# Mutating a minibinder against ribonuclease P protein

The target is the ribonuclease P protein component from a Chloroflexota bacterium.

Target sequence: MERRFRLTSSIEIQRVRRSGKSFAHPLLVLILQAGNDPISRFAVTAGTSIGNAVQRNRAKRLLRAALREVIADFPPGYNGILIARKPLVDANFSQTSAALKSLLNQAGIASSNNNG

Starting minibinder: GEELKRRRRALVRRLAARFQAVYRGAEDPEAFDEDEYFFEDLVRDARSAIRRGDDKDYEQILALVRGYLALFVEKVARAAQ

Predicted starting complex, target first:
């Protein structure tokens, strides 16, 4: 994922975790908040509770790959966090991508943006 | 203890510096932006394990750091041909 789309500031990440709107799926949680930058930026996380270092690394790779499918067309001005949940350690890319798209639809962003 | 944490932080810093030297020295570093992203995330994980005093997690992450660095050096070398 291109550097410009990365949310790397600890302060900004903490603000999103505290004040953002959460959307939950069995595989992952999406948290979104309006940011100060017109470029939308994302962080990807996997806590120690979901598995060992290998499992966490794989879960994060899946989330980043799913995010790459949508990031270029993402609406401007958001900061987001993707948080792996324990079942993601056993999921595949297709399941991860579908889960992310479902959460974006719930947030009013993804494929449901066809005009009315 | 604190001495072990200091030694582990120093090792992680040296490995991170090696990765960054290879990355910045590549003919087209942007071709490796995804590799840099994954490697820096492993470094953050290692640092977290050190802070928590989680020796088992640290050793697993360190193995991933060393393996990824070795593969990355080869990947950059191949791309230069």
């Amino acid at each position: 994922m291109e550097r410009r789309f990365r949310l790397t500031s600890s302060i900004e990440i903490q603000r999103v975790r505290r004040s953002g709107k959460s959307f939950a799926h069995p595989l992952l949680v999406l948290i979104l908040q309006a940011g100060n930058d017109p470029i939308s930026r994302f962080a990807v996380t996997a806590g120690t509770s979901i598995g060992n270092a290998v499992q966490r690394n794989r879960a994060k790779r899946l989330l980043r790959a799913a995010l790459r499918e949508v990031i270029a067309d993402f609406p401007p001005g958001y900061n987001g966090i993707l948080i792996a949940r324990k079942p993601l350690v056993d999921a595949n890319f297709s399941q991860t991508s579908a889960a992310l798209k479902s959460l974006l639809n719930q947030a009013g962003i993804a494929s449901s943006n066809n005009n009315g | 203890g604190e001495e072990l944490k200091r030694r582990r932080r120093a090792l992680v810093r040296r490995l991170a510096a090696r990765f960054q030297a290879v990355y910045r020295g590549a003919e087209d570093p942007e071709a490796f932006d995804e590799d840099e992203y994954f490697f820096e995330d492993l470094v953050r994980d290692a640092r977290s394990a050190i802070r928590r005093g989680d020796d088992k997690d640290y050793e697993q992450i360190l193995a991933l750091v060393r393996g990824y660095l070795a593969l990355f050096v080869e990947k950059v070398a191949r791309a230069a041909q």

All structures and binding outcomes here are computed predictions, not measurements.

1. The starting design is the first baseline, and L42Q changes a leucine in its second helix that only grazes the target's Asn57. In the prediction, the mutation seems neutral for binding. The glutamine is just as loosely engaged with Asn57, so there is probably little contact to gain or lose by making this side chain polar. Leu42 stays.

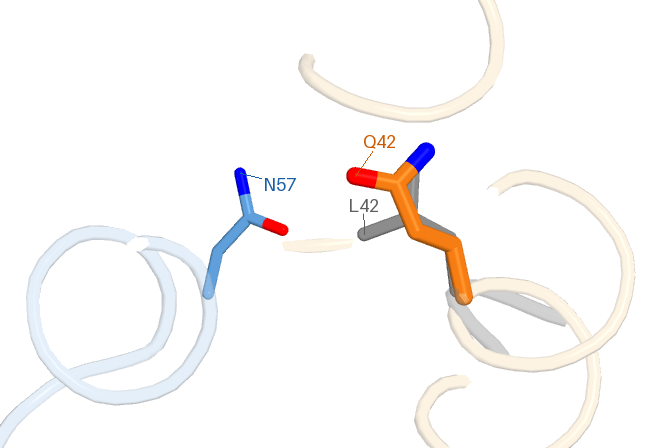
L42Q beside the target's Asn57, with the old side chain in gray, the new one in orange and the target in blue. Dashes in these pictures mark polar contacts in a single prediction; the discussion ignores those that don't recur across predictions.

2. Y37E+F38E replaces two aromatic residues in the binder's helix 2. Tyr37 rests against the target's Met1, Arg6 and Arg64, and Phe38 against its Arg61 and Arg64. Predicted binding improves greatly, and this variant becomes the baseline. Glu37 still lies against Arg6 and Arg64 and adds a hydrogen bond to the Met1 backbone, while Glu38 stays against Arg61 and forms a salt bridge with it. Elsewhere, the binder's Asp45 gains a salt bridge to the target's Arg56, and its Glu34 loses a hydrogen bond to Met1. Acids likely suit this arginine-rich surface because they offer charge pairing as well as contact, though this variant cannot divide the credit between the mutations.

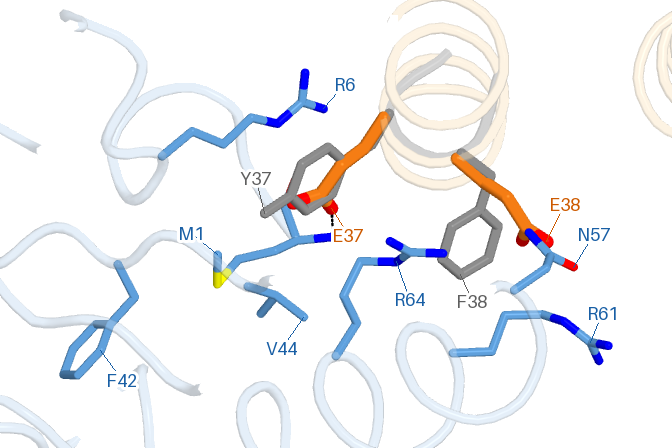
Y37E+F38E among target residues including Met1, Arg6, Arg61 and Arg64.

3. Y23L+E38I alters Tyr23 in helix 1, which scarcely reaches the target's Arg3, and Glu38, the partner of its Arg61. Of the baseline and this variant, the better predicted binder is the baseline. Leu23 remains at the fringe of Arg3, and Ile38 leans on Arg61 without pairing with its charge. The bridge from the binder's Asp45 to the target's Arg56 also goes, although Glu37 gains one to the target's Arg64. Losing the acid at 38 is a plausible cause, but Y23L may contribute.

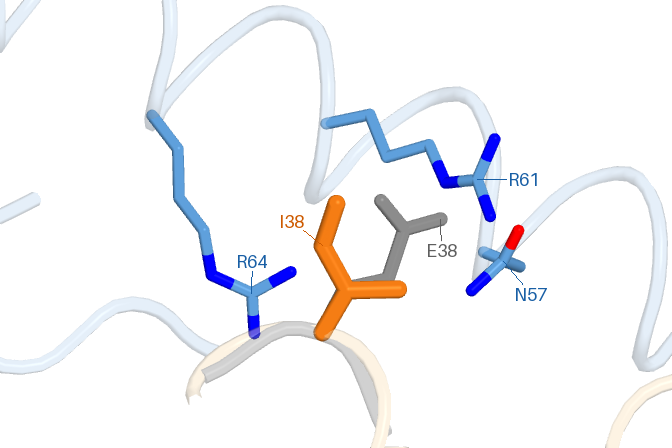
E38I with the target's Asn57, Arg61 and Arg64.

4. E36Q+E38Q turns two acids into amides of similar size. Glu36 forms salt bridges with the target's Arg3 and Arg6, as Glu38 does with its Arg61. The predicted effect on binding is unfavorable, so both glutamates stay. Gln36 hydrogen-bonds to Arg3 and Arg6, and Gln38 touches Arg61 and hydrogen-bonds to the target's Arg64. Since the amides still reach the arginines, the result suggests that neutral hydrogen bonds do not replace charge at one or both positions.

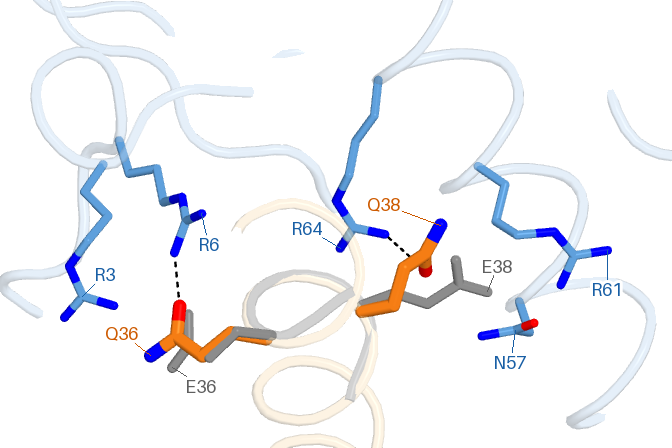
E36Q+E38Q with the target's Arg3, Arg6, Asn57, Arg61 and Arg64.

5. E27R reverses the charge of a binder loop residue that has no lasting contact with the target. The mutation is predicted to be neutral for binding and is not kept. Arg27 finds no steady partner either. Even against so basic a target, charge appears to matter little at this spot outside the interface.

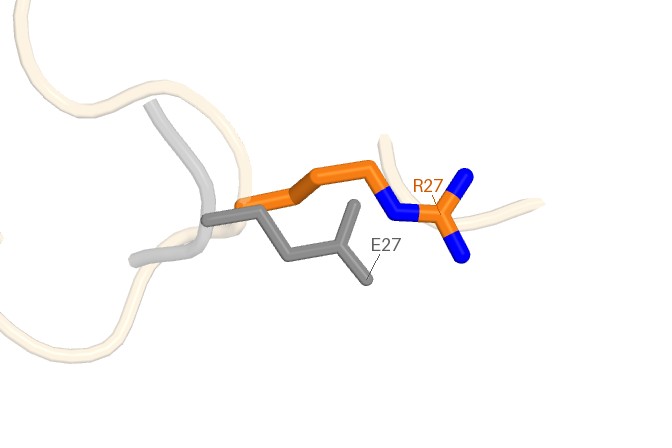
E27R, with no target residue near enough to be drawn.

6. D45N removes the charge from a helix 2 aspartate that forms salt bridges with the target's Arg56 and Lys60. Predicted binding strength shrinks sharply, and Asp45 is retained. Asn45 manages a hydrogen bond to Lys60 but no longer engages Arg56. The two side chains are almost the same shape, which points to the negative charge as what this site needs.

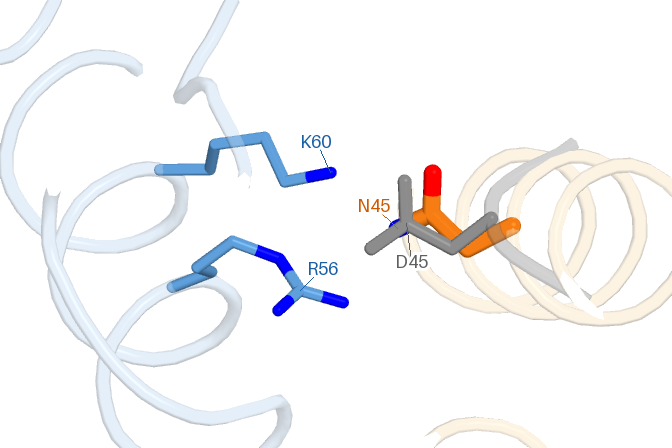
D45N with the target's Arg56 and Lys60.

7. E36R puts an arginine in place of the glutamate that pairs with the target's Arg3 and Arg6. In the prediction, this seems to hurt binding badly, and the baseline stands. Arg36 sits close to the like charge of Arg3, and the binder's Asp33 loses both its contact with Arg3 and its backbone hydrogen bond to Arg6. Exchanging attraction for repulsion probably loosens this whole end of the helix.

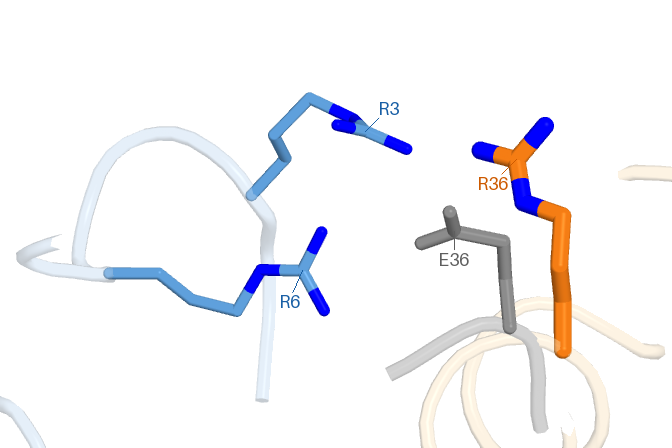
E36R with the target's Arg3 and Arg6.

8. E38W brings a large aromatic ring to the position where Glu38 lies against the target's Arg61 and pairs with its charge. Computed binding deteriorates greatly, so Glu38 stays. Trp38 rests on the target's Asn57 and Arg61, but the salt bridge is gone, as is the one from the binder's Asp45 to the target's Arg56. The ring's contacts, even with new salt bridges from the binder's Asp33 and Glu37, apparently cannot make up for a well-placed acid.

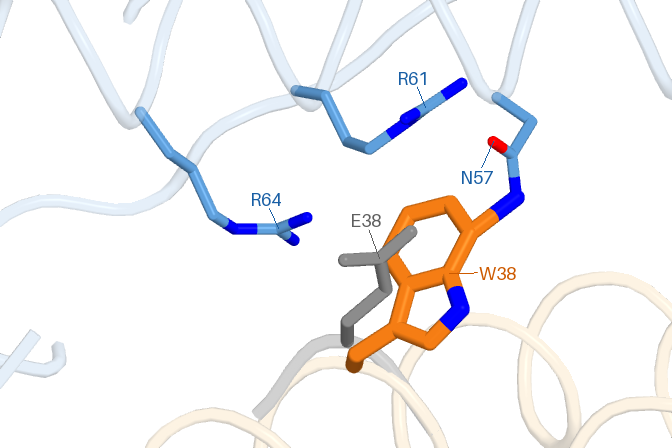
E38W with the target's Asn57, Arg61 and Arg64.

9. E36K swaps Glu36, the partner of the target's Arg3 and Arg6, for lysine. Between this variant and the baseline, the baseline is predicted to bind far better. Lys36 makes no stable contact with the target. Unlike Arg36, it is not modelled close to Arg3, so losing the salt bridges may be costly enough even without a close encounter between like charges.

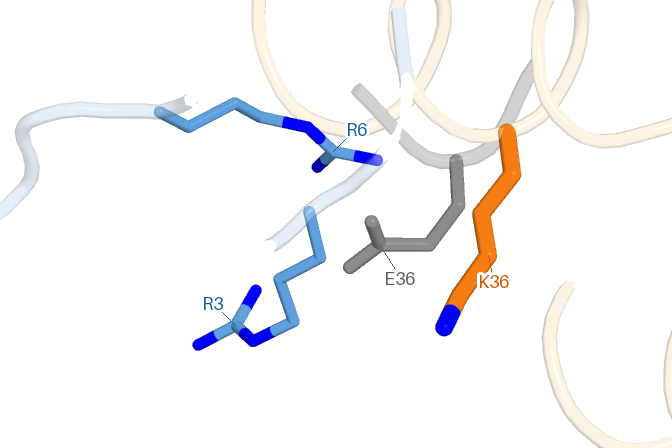
E36K with the target's Arg3 and Arg6.

10. E38N+L42I changes Glu38, which pairs with the target's Arg61, and Leu42, which in this baseline rests against the target's Asn57. The computed effect on binding is strongly unfavorable, and neither mutation is kept. The variant cannot be placed reliably on the target, so there are no new contacts to interpret. A short, neutral residue at 38 would fit the earlier losses there, but the isoleucine's share is unknown.

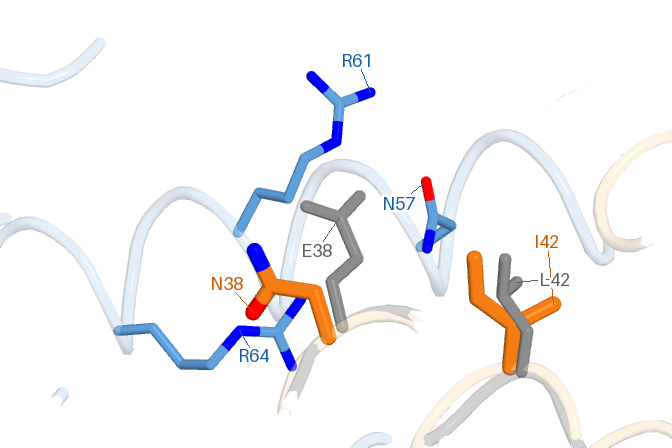
E38N+L42I laid onto the baseline's pose, with the target's Asn57, Arg61 and Arg64.

11. E36Y+E38K replaces the glutamate facing the target's Arg3 and Arg6 with tyrosine, and the one facing its Arg61 with lysine. Together, the mutations are predicted to be highly detrimental to binding, and the baseline is unchanged. Again, no trustworthy bound arrangement emerges. On chemical grounds alone, removing two acids and adding a base would be expected to weaken attraction to these arginines.

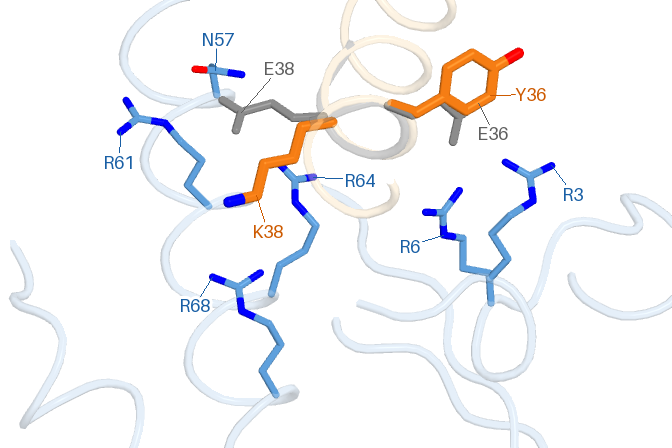
E36Y+E38K laid onto the baseline's pose, with target residues including Arg3, Arg6, Arg61 and Arg64.

12. E34D shortens a helix 2 acid that lies against the target's Arg68 and forms a salt bridge with it. Predicted binding improves, and the mutation joins Y37E+F38E in a new baseline. Asp34 keeps its hold on Arg68 and adds a hydrogen bond to the backbone of the target's Met1. The binder's Asp33 shifts from the target's Arg3 to its Glu2, and Glu38 lies less closely against Arg61 while keeping the salt bridge. The shorter side chain may place the same charge where it can serve both Met1 and Arg68.

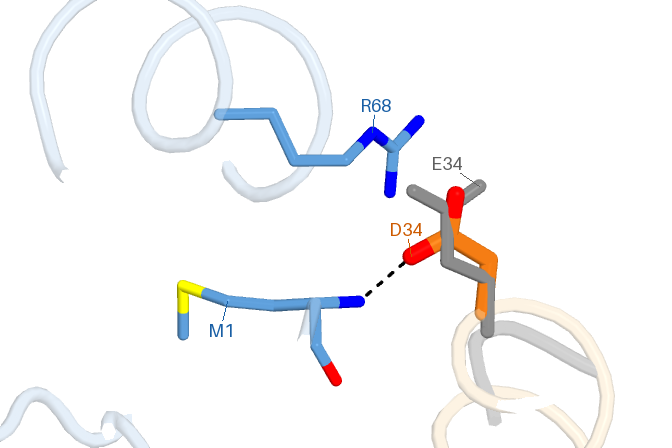
E34D with the target's Met1 and Arg68.

13. E38Y substitutes tyrosine for Glu38, which now pairs with the target's Arg61 and rests against its Arg64. The prediction suggests that this hurts binding severely, so it is dropped. Tyr38 settles against the target's Asn57 instead of either arginine, and the binder's Leu42 loses its own contact with Asn57. As with tryptophan, an aromatic ring seems a poor exchange for the carboxylate.

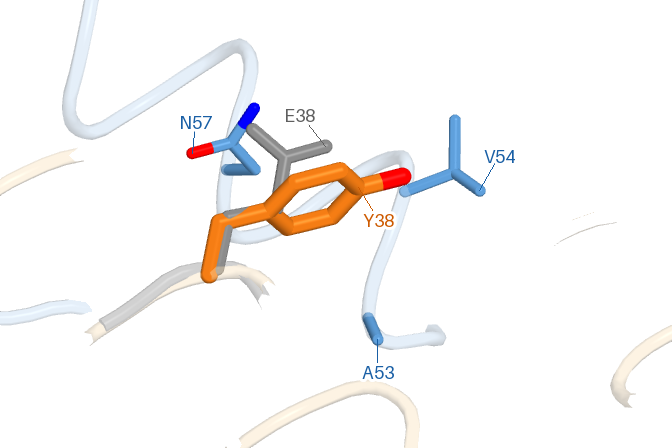
E38Y with the target's Ala53, Val54 and Asn57, and the baseline binder laid onto the variant's pose.

14. E36F+E37Y puts phenylalanine at 36 and restores the starting tyrosine at 37. Glu36 pairs with the target's Arg3 and Arg6, while Glu37 hydrogen-bonds to its Met1 backbone and touches its Arg6 and Arg64. Modelled binding deteriorates by a wide margin, and both glutamates remain. Phe36 only brushes Arg3, and Tyr37 keeps contact with Arg6 and Arg64 but lacks the hydrogen bond. The lost salt bridges at 36 could explain much of this, so the cost of Tyr37 alone remains open.

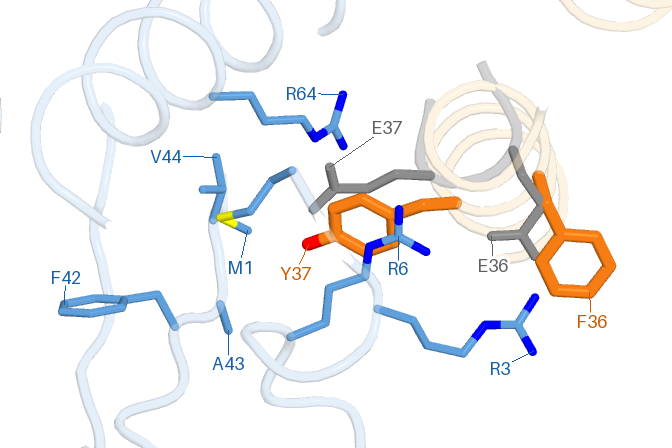
E36F+E37Y among target residues including Met1, Arg3, Arg6 and Arg64.

15. D33N+L42M changes Asp33, which touches the target's Glu2 and makes a backbone hydrogen bond to its Arg6, along with Leu42, which sits against its Asn57. Neither the variant nor the baseline is predicted to be the clearly better binder, so the baseline stays. Asn33 loses the Glu2 contact but preserves the hydrogen bond, and Met42 only skims Asn57. This acid may be dispensable because a backbone hydrogen bond does not require a charged side chain.

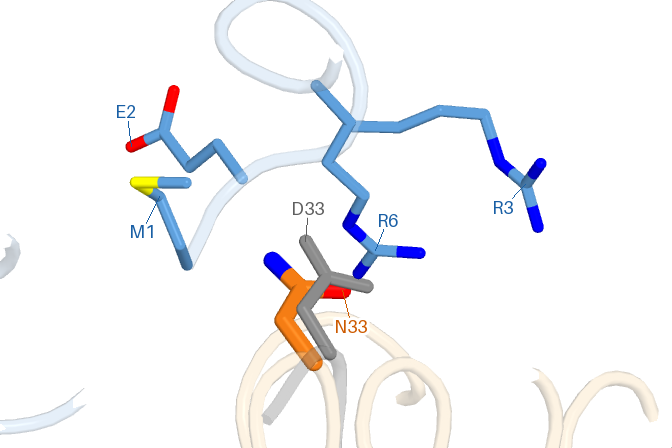
D33N with the target's Met1, Glu2, Arg3 and Arg6.

16. R52K exchanges one positive residue for another in helix 2, where the binder's Arg52 sits near the like charge of the target's Arg56. The predicted effect on binding is unfavorable, and Arg52 is kept. Lys52 is no longer close to Arg56 and makes only glancing contact with the target's Thr48. Separating like charges might be expected to help, so the contacts do not explain this result.

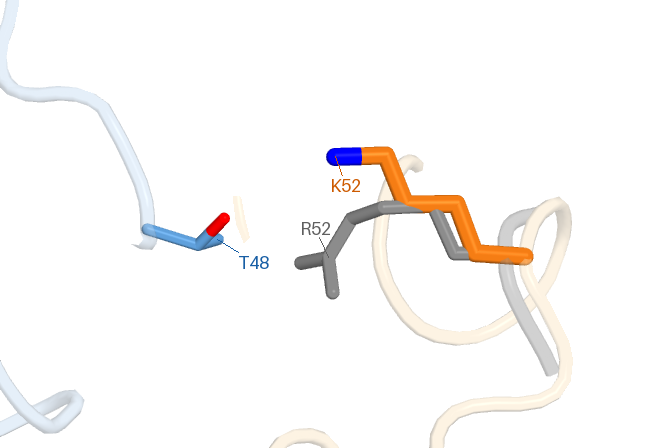
R52K with the target's Thr48.

17. D57N neutralizes the binder's Asp57, which reaches from helix 3 to form a salt bridge with the target's Arg56. The mutation is predicted to be very detrimental to binding and is not adopted. The new asparagine hardly reaches the target's Ala53 and Arg56. As at position 45, an amide of nearly the same shape fails to stand in for the acid, suggesting that charge pairing with Arg56 is an important anchor.

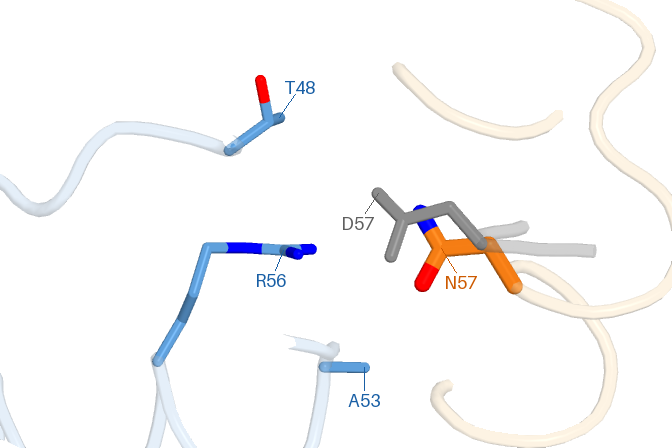
D57N with the target's Thr48, Ala53 and Arg56.

The best design overall carries E34D+Y37E+F38E. It is predicted to bind far better than the starting design, and its interface is modelled with confidence.

Final sequence: GEELKRRRRALVRRLAARFQAVYRGAEDPEAFDDDEEEFEDLVRDARSAIRRGDDKDYEQILALVRGYLALFVEKVARAAQ

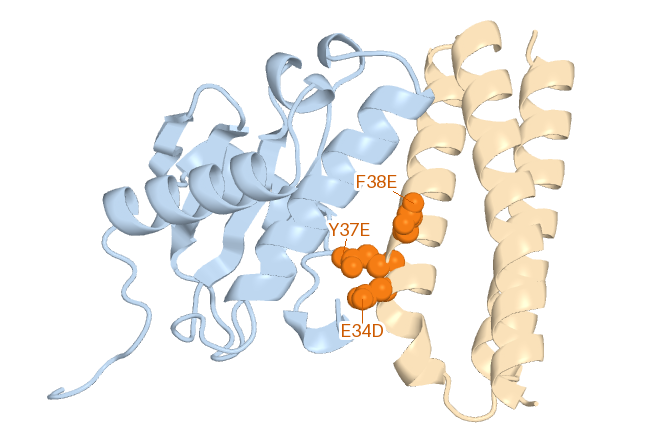
The final complex, with the target in pale blue, the binder in pale orange and the side chains changed by E34D+Y37E+F38E as orange spheres.

The predictions favor a binder that lays an acidic helix face along this target's arginines and Lys60. The clearest needs are Glu36 for the target's Arg3 and Arg6, Glu38 for its Arg61, Asp45 for its Arg56 and Lys60, and Asp57, from helix 3, for its Arg56. At binder position 34, aspartate is favored over glutamate and reaches both Met1 and Arg68 of the target. Glu37 fits the same pattern, although it is never tested alone. The binder's Asp41 pairs with the target's Lys60 and Arg64, and its Leu64 covers the target's Ala53 and Val54, but neither is mutated, so their importance is inferred only from structure.

The predictions argue against positive residues at binder position 36, aromatic rings at 38, and neutral amides in place of the key acids, even where hydrogen bonds survive. They also prefer arginine to lysine at 52, for no evident reason. There appears to be more freedom at binder positions 27, 33 and 42, whose side chains form no salt bridge with the target in the final design.